Client: The target is a cupin domain-containing protein from Myxococcota: MSASRRHPNVVNVSEVEGQERSAGTRFGAVRKNLGAASGGRALGCTWHEVAPGRAAYPRHFHTANEEAVYVLEGTGTVRIGEDTIAIGAGDFIGMPVGPEHAHQLVNTGAAPLRYLAFSTMHDVEIVGYPDSKKIGAMAAADLRAAFTGQAKLWVAHIGREADSVGYFEGEDTGEAT

The starting minibinder is: SSEFIENITENFGLKHPKEVAEKLKEILEKSGVEEDDAFKLLEEAKEDADPEDAKVLDDALDFLFYFGGQ

Co-folded model of the target and the binder:
Amino acid sequence: MSASRRHPNVVNVSEVEGQERSAGTRFGAVRKNLGAASGGRALGCTWHEVAPGRAAYPRHFHTANEEAVYVLEGTGTVRIGEDTIAIGAGDFIGMPVGPEHAHQLVNTGAAPLRYLAFSTMHDVEIVGYPDSKKIGAMAAADLRAAFTGQAKLWVAHIGREADSVGYFEGEDTGEAT
Amino acid sequence: SSEFIENITENFGLKHPKEVAEKLKEILEKSGVEEDDAFKLLEEAKEDADPEDAKVLDDALDFLFYFGGQ
Repeated sequence: MSASRRHPNVVNVSEVEGQERSAGTRFGAVRKNLGAASGGRALGCTWHEVAPGRAAYPRHFHTANEEAVYVLEGTGTVRIGEDTIAIGAGDFIGMPVGPEHAHQLVNTGAAPLRYLAFSTMHDVEIVGYPDSKKIGAMAAADLRAAFTGQAKLWVAHIGREADSVGYFEGEDTGEAT
Repeated sequence: SSEFIENITENFGLKHPKEVAEKLKEILEKSGVEEDDAFKLLEEAKEDADPEDAKVLDDALDFLFYFGGQ
């Protein structure tokens, strides 16, 4: 990271190191956390670059964090609930909480798709994945700090809806005689 | 700090959590990786872990990547 930045709250995307993970041929993105790089606390902002044929995430919805996307460059589609909508540079996509707003951006174009993703930053969250029938759960007193090792992480779990257990499974309920 | 090592070893179902914790401590001491560089620490620990714990660490990397750092 350059030591000659203009101001701690001002960052250019070229100054931020990207992180990338992928899964198969359909998932992958370069991500740059602009919010963290510029002093953000309650408002997250991550720059994304997605290659043709890929998505950054499976289709999902949040129960706590509201999201939004602003498309910088390129074309693609967004799946919202049961709809599929063409998107391109200049489009703003609101992503309220709830399963009816499950969403996924897919680069169905021929060039890189680049966008900003904004999010609120709650300390407790459940994410649903309608296509694979699983949920993700996370919680801490300060979740951002927990992910960087600065606080205790209370909950980190991904589970299939079909693998739900009974309320008393694993509990010592005493023996019936 | 020590919270990171505990978060990884207690939340992701490692088969050998003590071995992974010791490896993470070694990486911090030997390689000069900063404790707040979670991805680098986990990637290095994954390379030396047995196959079952390597899978768990890879899942933790995905968890931190896809849910963390917003």

Consultant: All structures and outcomes here are computed predictions, not measurements.

Client: Binder N11 hydrogen-bonds to target L153's backbone, and binder F65 lies against target Q19, E20, R21 and R31. Does N11V with F65Q hurt or help?

Consultant: It hurts predicted binding. V11 touches target L153 and A156 without that bond, while Q65 keeps only target R21 and R31. Either loss could matter.

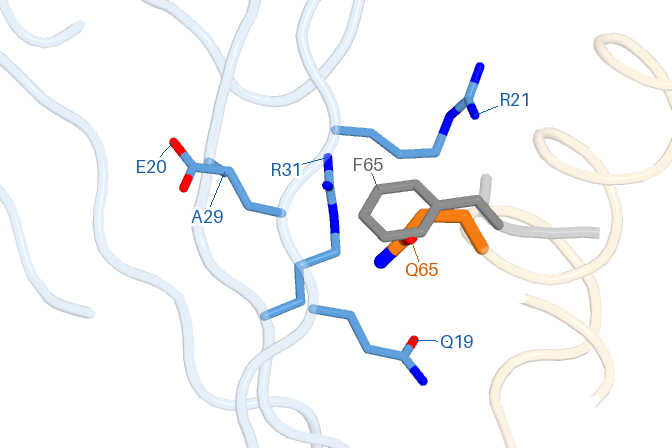
F65Q near target Q19, R21 and R31, with the old side chain gray, the new orange and the target blue. The close-ups each come from a single predicted structure, whose polar contacts are dashed; the discussion ignores those that don't recur across predictions.

Client: Binder A38 has no steady contact, and Y66 touches target Y57. Which way does binding move with A38E and Y66K?

Consultant: Neither way, as modelled. E38 reaches target T148, and K66 adds bonds to target H60 and E67. Reduced packing by binder F67 may offset this.

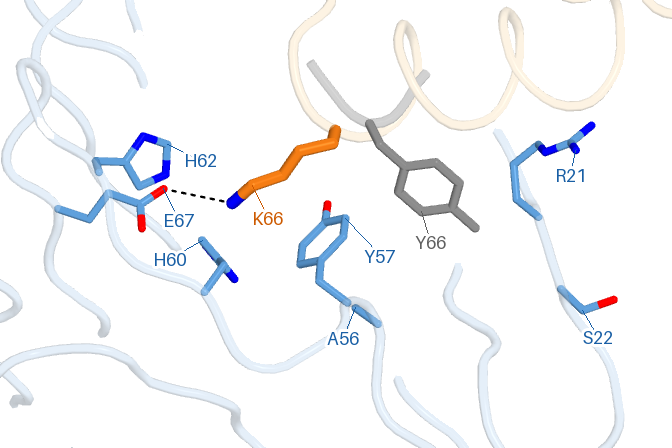
Y66K near target Y57, H60 and E67.

Client: Binder F4 rests on target G149. Should I expect a boost from F4S with F65E?

Consultant: No, expect a decline. This candidate cannot be placed reliably, so blaming the missing aromatic rings is tentative.

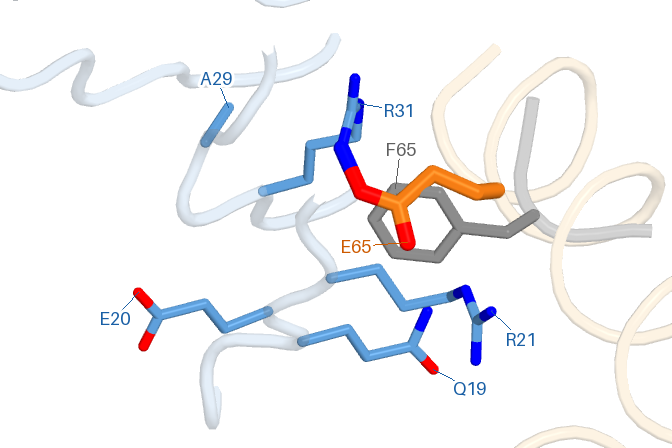
F65E near target Q19, E20, R21 and R31.

Client: Is E47K, at a position without steady contact, plus F65Y an improvement on the parent sequence?

Consultant: Yes, a predicted improvement, and both carry forward. Y65 keeps the ring's packing and adds hydrogen bonds to target Q19, A29 and R31, while K47 makes no steady contact. Those bonds may help, but neither mutation is isolated here.

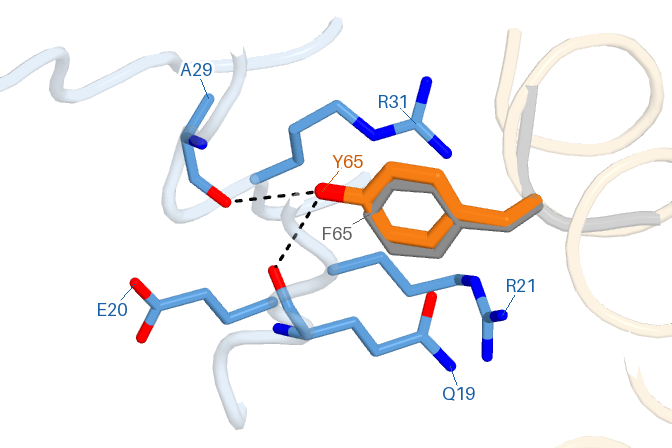
F65Y near target Q19, A29 and R31.

Client: Binder loop residue E35 has no steady partner, while Y66 meets target Y57. Does E35Q with Y66R hurt or help?

Consultant: It hurts predicted binding badly. R66 hydrogen-bonds to target H60 and H62, but binder Y65 loses bonds to target Q19 and R31. Arginine may unsettle its neighbor.

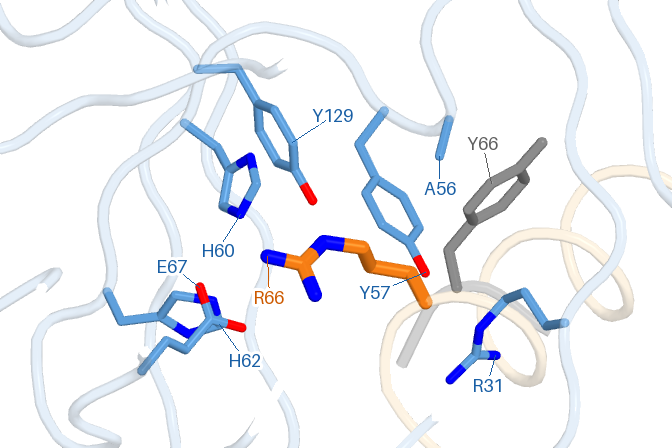
Y66R near target Y57, H60 and H62.

Client: Binder S1 shares a backbone hydrogen bond with target G149, and D58 a salt bridge with target R21. Where do S1N and D58E take binding?

Consultant: No real change is predicted. N1 only grazes target G149, while E58 keeps the bridge, suggesting either acid can serve.

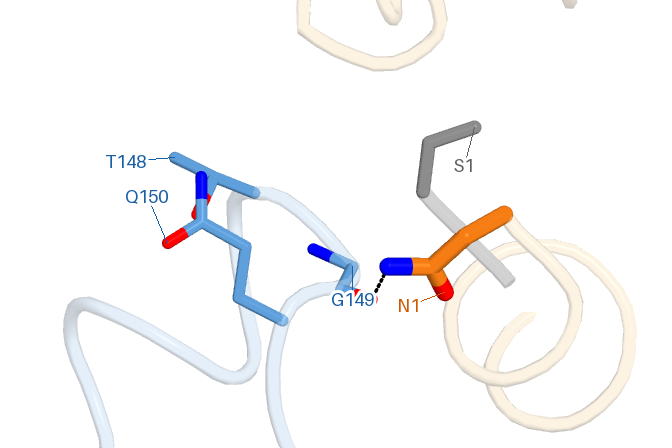
S1N near target T148, G149 and Q150.

Client: Binder F67, in helix 4, nestles against target V127, Y129, M138 and I158. Should F67L boost binding?

Consultant: Yes, a boost is predicted, and it carries forward. Leucine keeps those partners except Y129, and binder E6 gains a salt bridge to target K152. The smaller hydrophobic side chain may fit this parent sequence better.

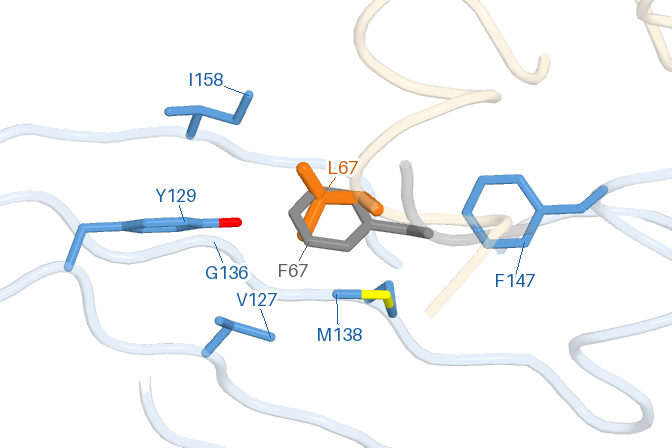
F67L near target V127, Y129, M138 and I158.

Client: Binder K40 and D58 pair with target E17 and R21, respectively. Is K40G with D58P an improvement?

Consultant: No, a predicted step backward. Both salt bridges vanish, and glycine and proline may also destabilize their helices.

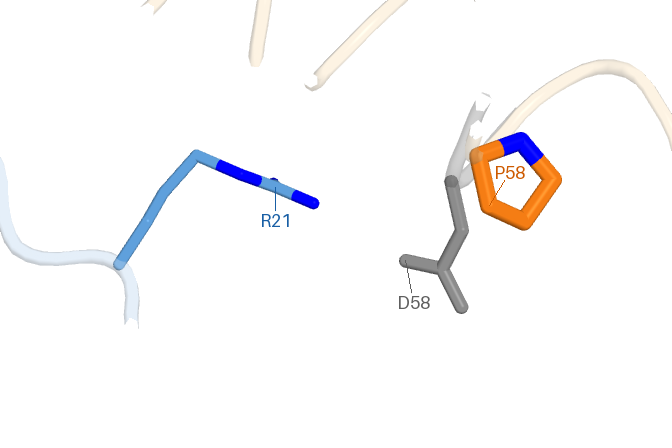
D58P near target R21.

Client: Binder D36, in a loop, touches target Q150. Does D36N hurt or help?

Consultant: It hurts, as modelled. N36 leaves target Q150 and merely brushes target T148. The charge may help position this loop.

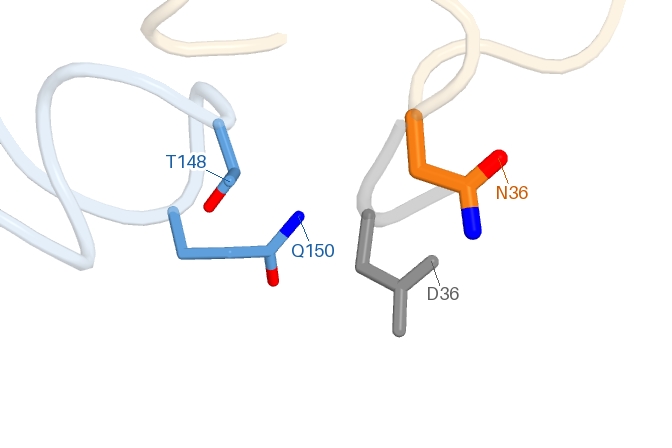
D36N near target T148 and Q150.

Client: Binder F63 sits against target F147, A156, H157 and I158. Which way does F63L move binding?

Consultant: Downward, in the prediction. Leucine only skims that patch, and binder L64 loses target F147. The larger ring probably fills the space better.

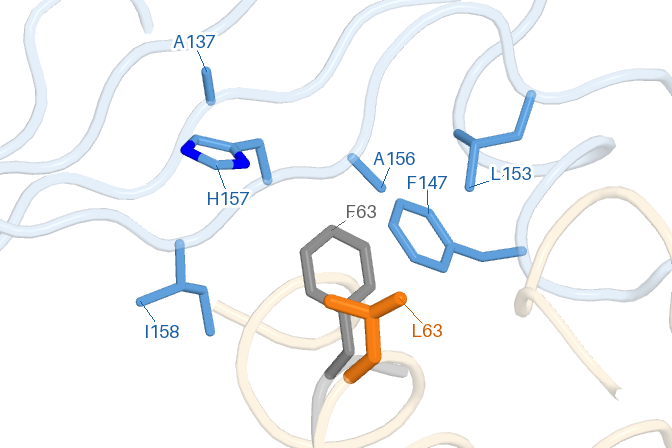
F63L near target F147, A156, H157 and I158.

Client: Binder D58 pairs with target R21, and Y65 bonds to the backbone of target Q19 and A29. Should I expect a boost from D58E with Y65F?

Consultant: No, expect a decline. The bridge and ring packing survive, but those backbone bonds go. Since D58E seemed tolerated earlier, the missing hydroxyl is the likelier cause in this parent sequence.

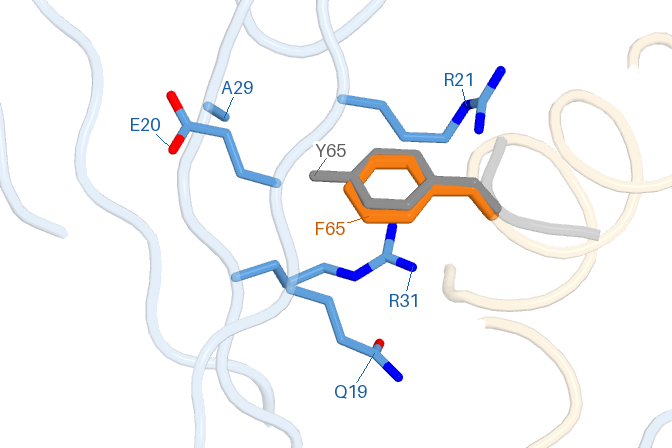
Y65F near target Q19, A29 and R31.

Client: Binder F4 touches target G149, and N7 hydrogen-bonds to target G149 and K152. Is F4R with N7R an improvement?

Consultant: No, a large predicted step backward. Both arginines bond to the target loop's backbone, but binder positions 6 and 7 lose their bonds to target K152. Added positive charge near that lysine may be responsible.

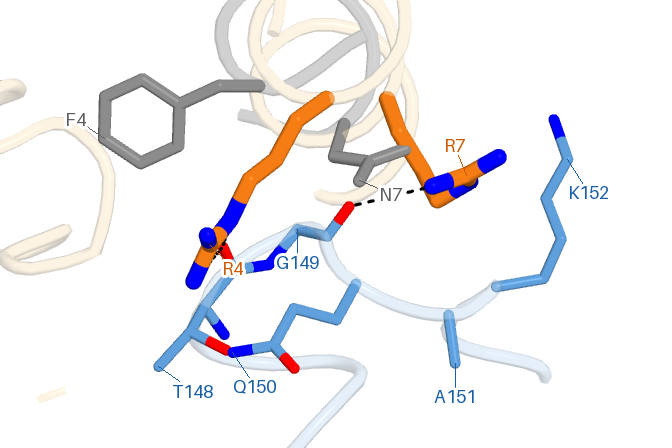
N7R and F4R near target T148 through K152.

Client: Binder Y65 still bonds to target Q19 and A29, and L67 touches target V127, M138 and I158. Does Y65F with L67F hurt or help?

Consultant: It helps predicted binding, and both carry forward. F65 loses those bonds, but F67 now reaches target F147, A156 and H157, while binder Y66 and Q70 bond to target R21 and H60. Helix 4 may be seated better. Yet only E47K now differs from the start, and the contacts don't explain why undoing earlier changes wins.

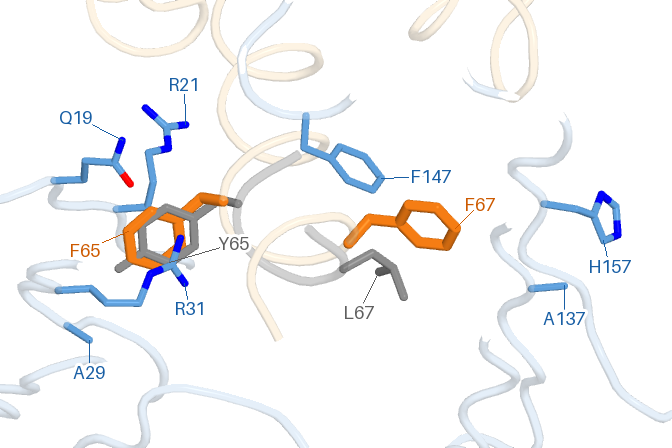
Y65F and L67F near target Q19, R31, F147 and H157.

Client: Binder L14 lies on target L153 and A156, and D58 holds target R21. Which direction does binding take with L14V and D58Q?

Consultant: Sharply downward, as modelled. V14 loses contact, Q58 scarcely reaches target R21, and the binder shifts. Shorter reach and lost charge could both contribute.

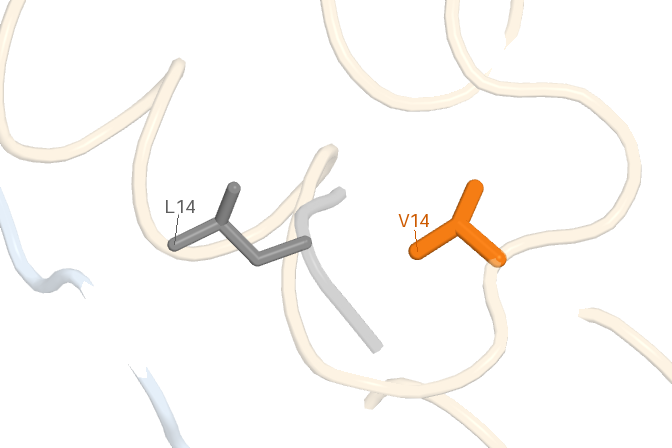
L14V, with the old binder laid onto the new pose and no target residue close enough to draw.

Client: Binder E10 pairs with target K152, and N11 bonds to the backbone of target A146, A151 and L153. Should E10K with N11E boost binding?

Consultant: No, expect a steep decline. Those bonds disappear and the binder moves, leaving E11 against target A156. Lysine may repel target K152, and glutamate cannot donate hydrogen bonds as asparagine does.

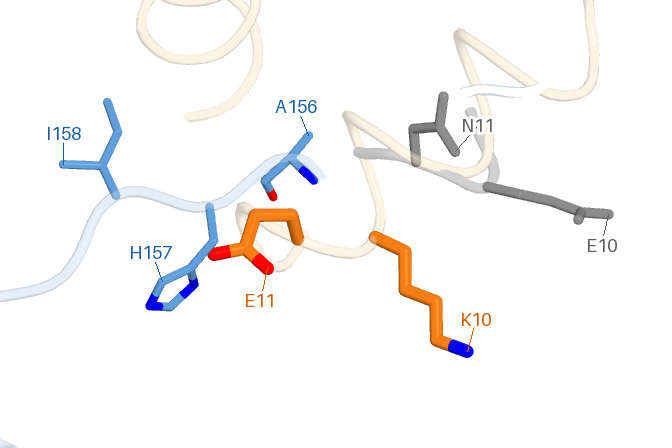
N11E and E10K near target A156, H157 and I158, with the old binder laid onto the new pose.

Client: Is L14K alone, replacing the leucine on target L153 and A156, an improvement?

Consultant: No, a large predicted setback. K14 finds no steady partner, the pose changes, and binder N7 loses target G149. Hydrophobic contact here probably anchors helix 1.

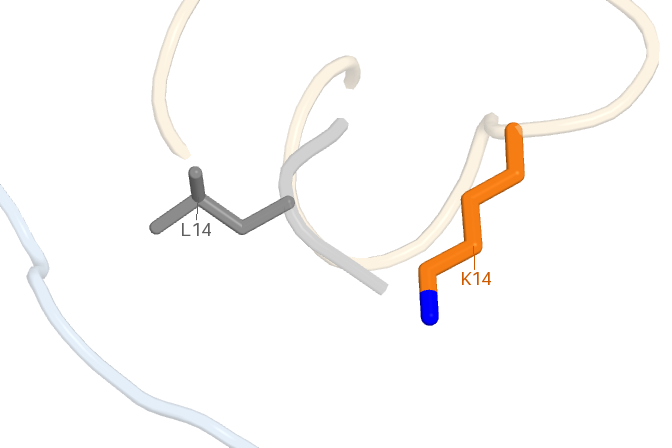
L14K, with the old binder laid onto the new pose and no target residue close enough to draw.

Client: Beside that leucine, binder K15 touches target A156 and I158. Does L14K with K15I hurt or help?

Consultant: It helps predicted binding, and both carry forward. I15 covers target A156, H157 and I158, and K14 lies along target L153 and A156. Since L14K alone fares badly, K15I makes the difference, probably by supplying a hydrophobic anchor that keeps the lysine in place.

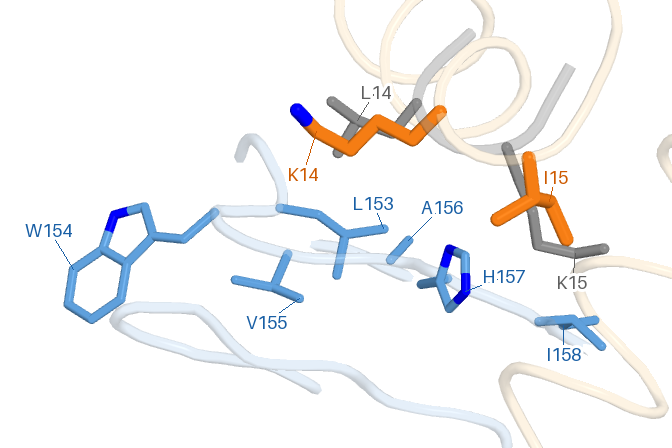
L14K and K15I near target L153, A156, H157 and I158.

Client: Which candidate is best overall?

Consultant: That one, carrying L14K, K15I and E47K, is predicted to bind far better than the start: SSEFIENITENFGKIHPKEVAEKLKEILEKSGVEEDDAFKLLEEAKKDADPEDAKVLDDALDFLFYFGGQ

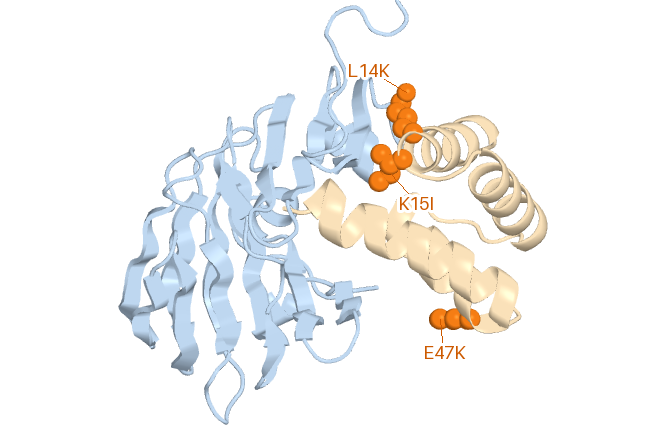
The final complex, with the target pale blue, the binder pale orange and side chains differing from the start as orange spheres.

Client: What does this target want from a binder?

Consultant: The predictions favor hydrophobic cover for target M138, F147 and A156 through I158, supplied by binder I15, F63 and F67, with leucine workable at 67 alongside Y65. They favor an aromatic ring at binder 65 against target Q19, R21 and R31, and acids at binder 58 and 62 for target R21. In helix 1, binder N7 and N11 offer amides to the target loop's backbone, while binder E10 pairs with target K152.

They disfavor shrinking binder F63, neutralizing binder D36, or giving up binder L14 without a hydrophobic neighbor at 15. Less certainly, because these mutations come in pairs, they also disfavor arginine at binder 4, 7 or 66, lysine at 10, replacing the amide at 11, and losing the acid at 58 or the ring at 65.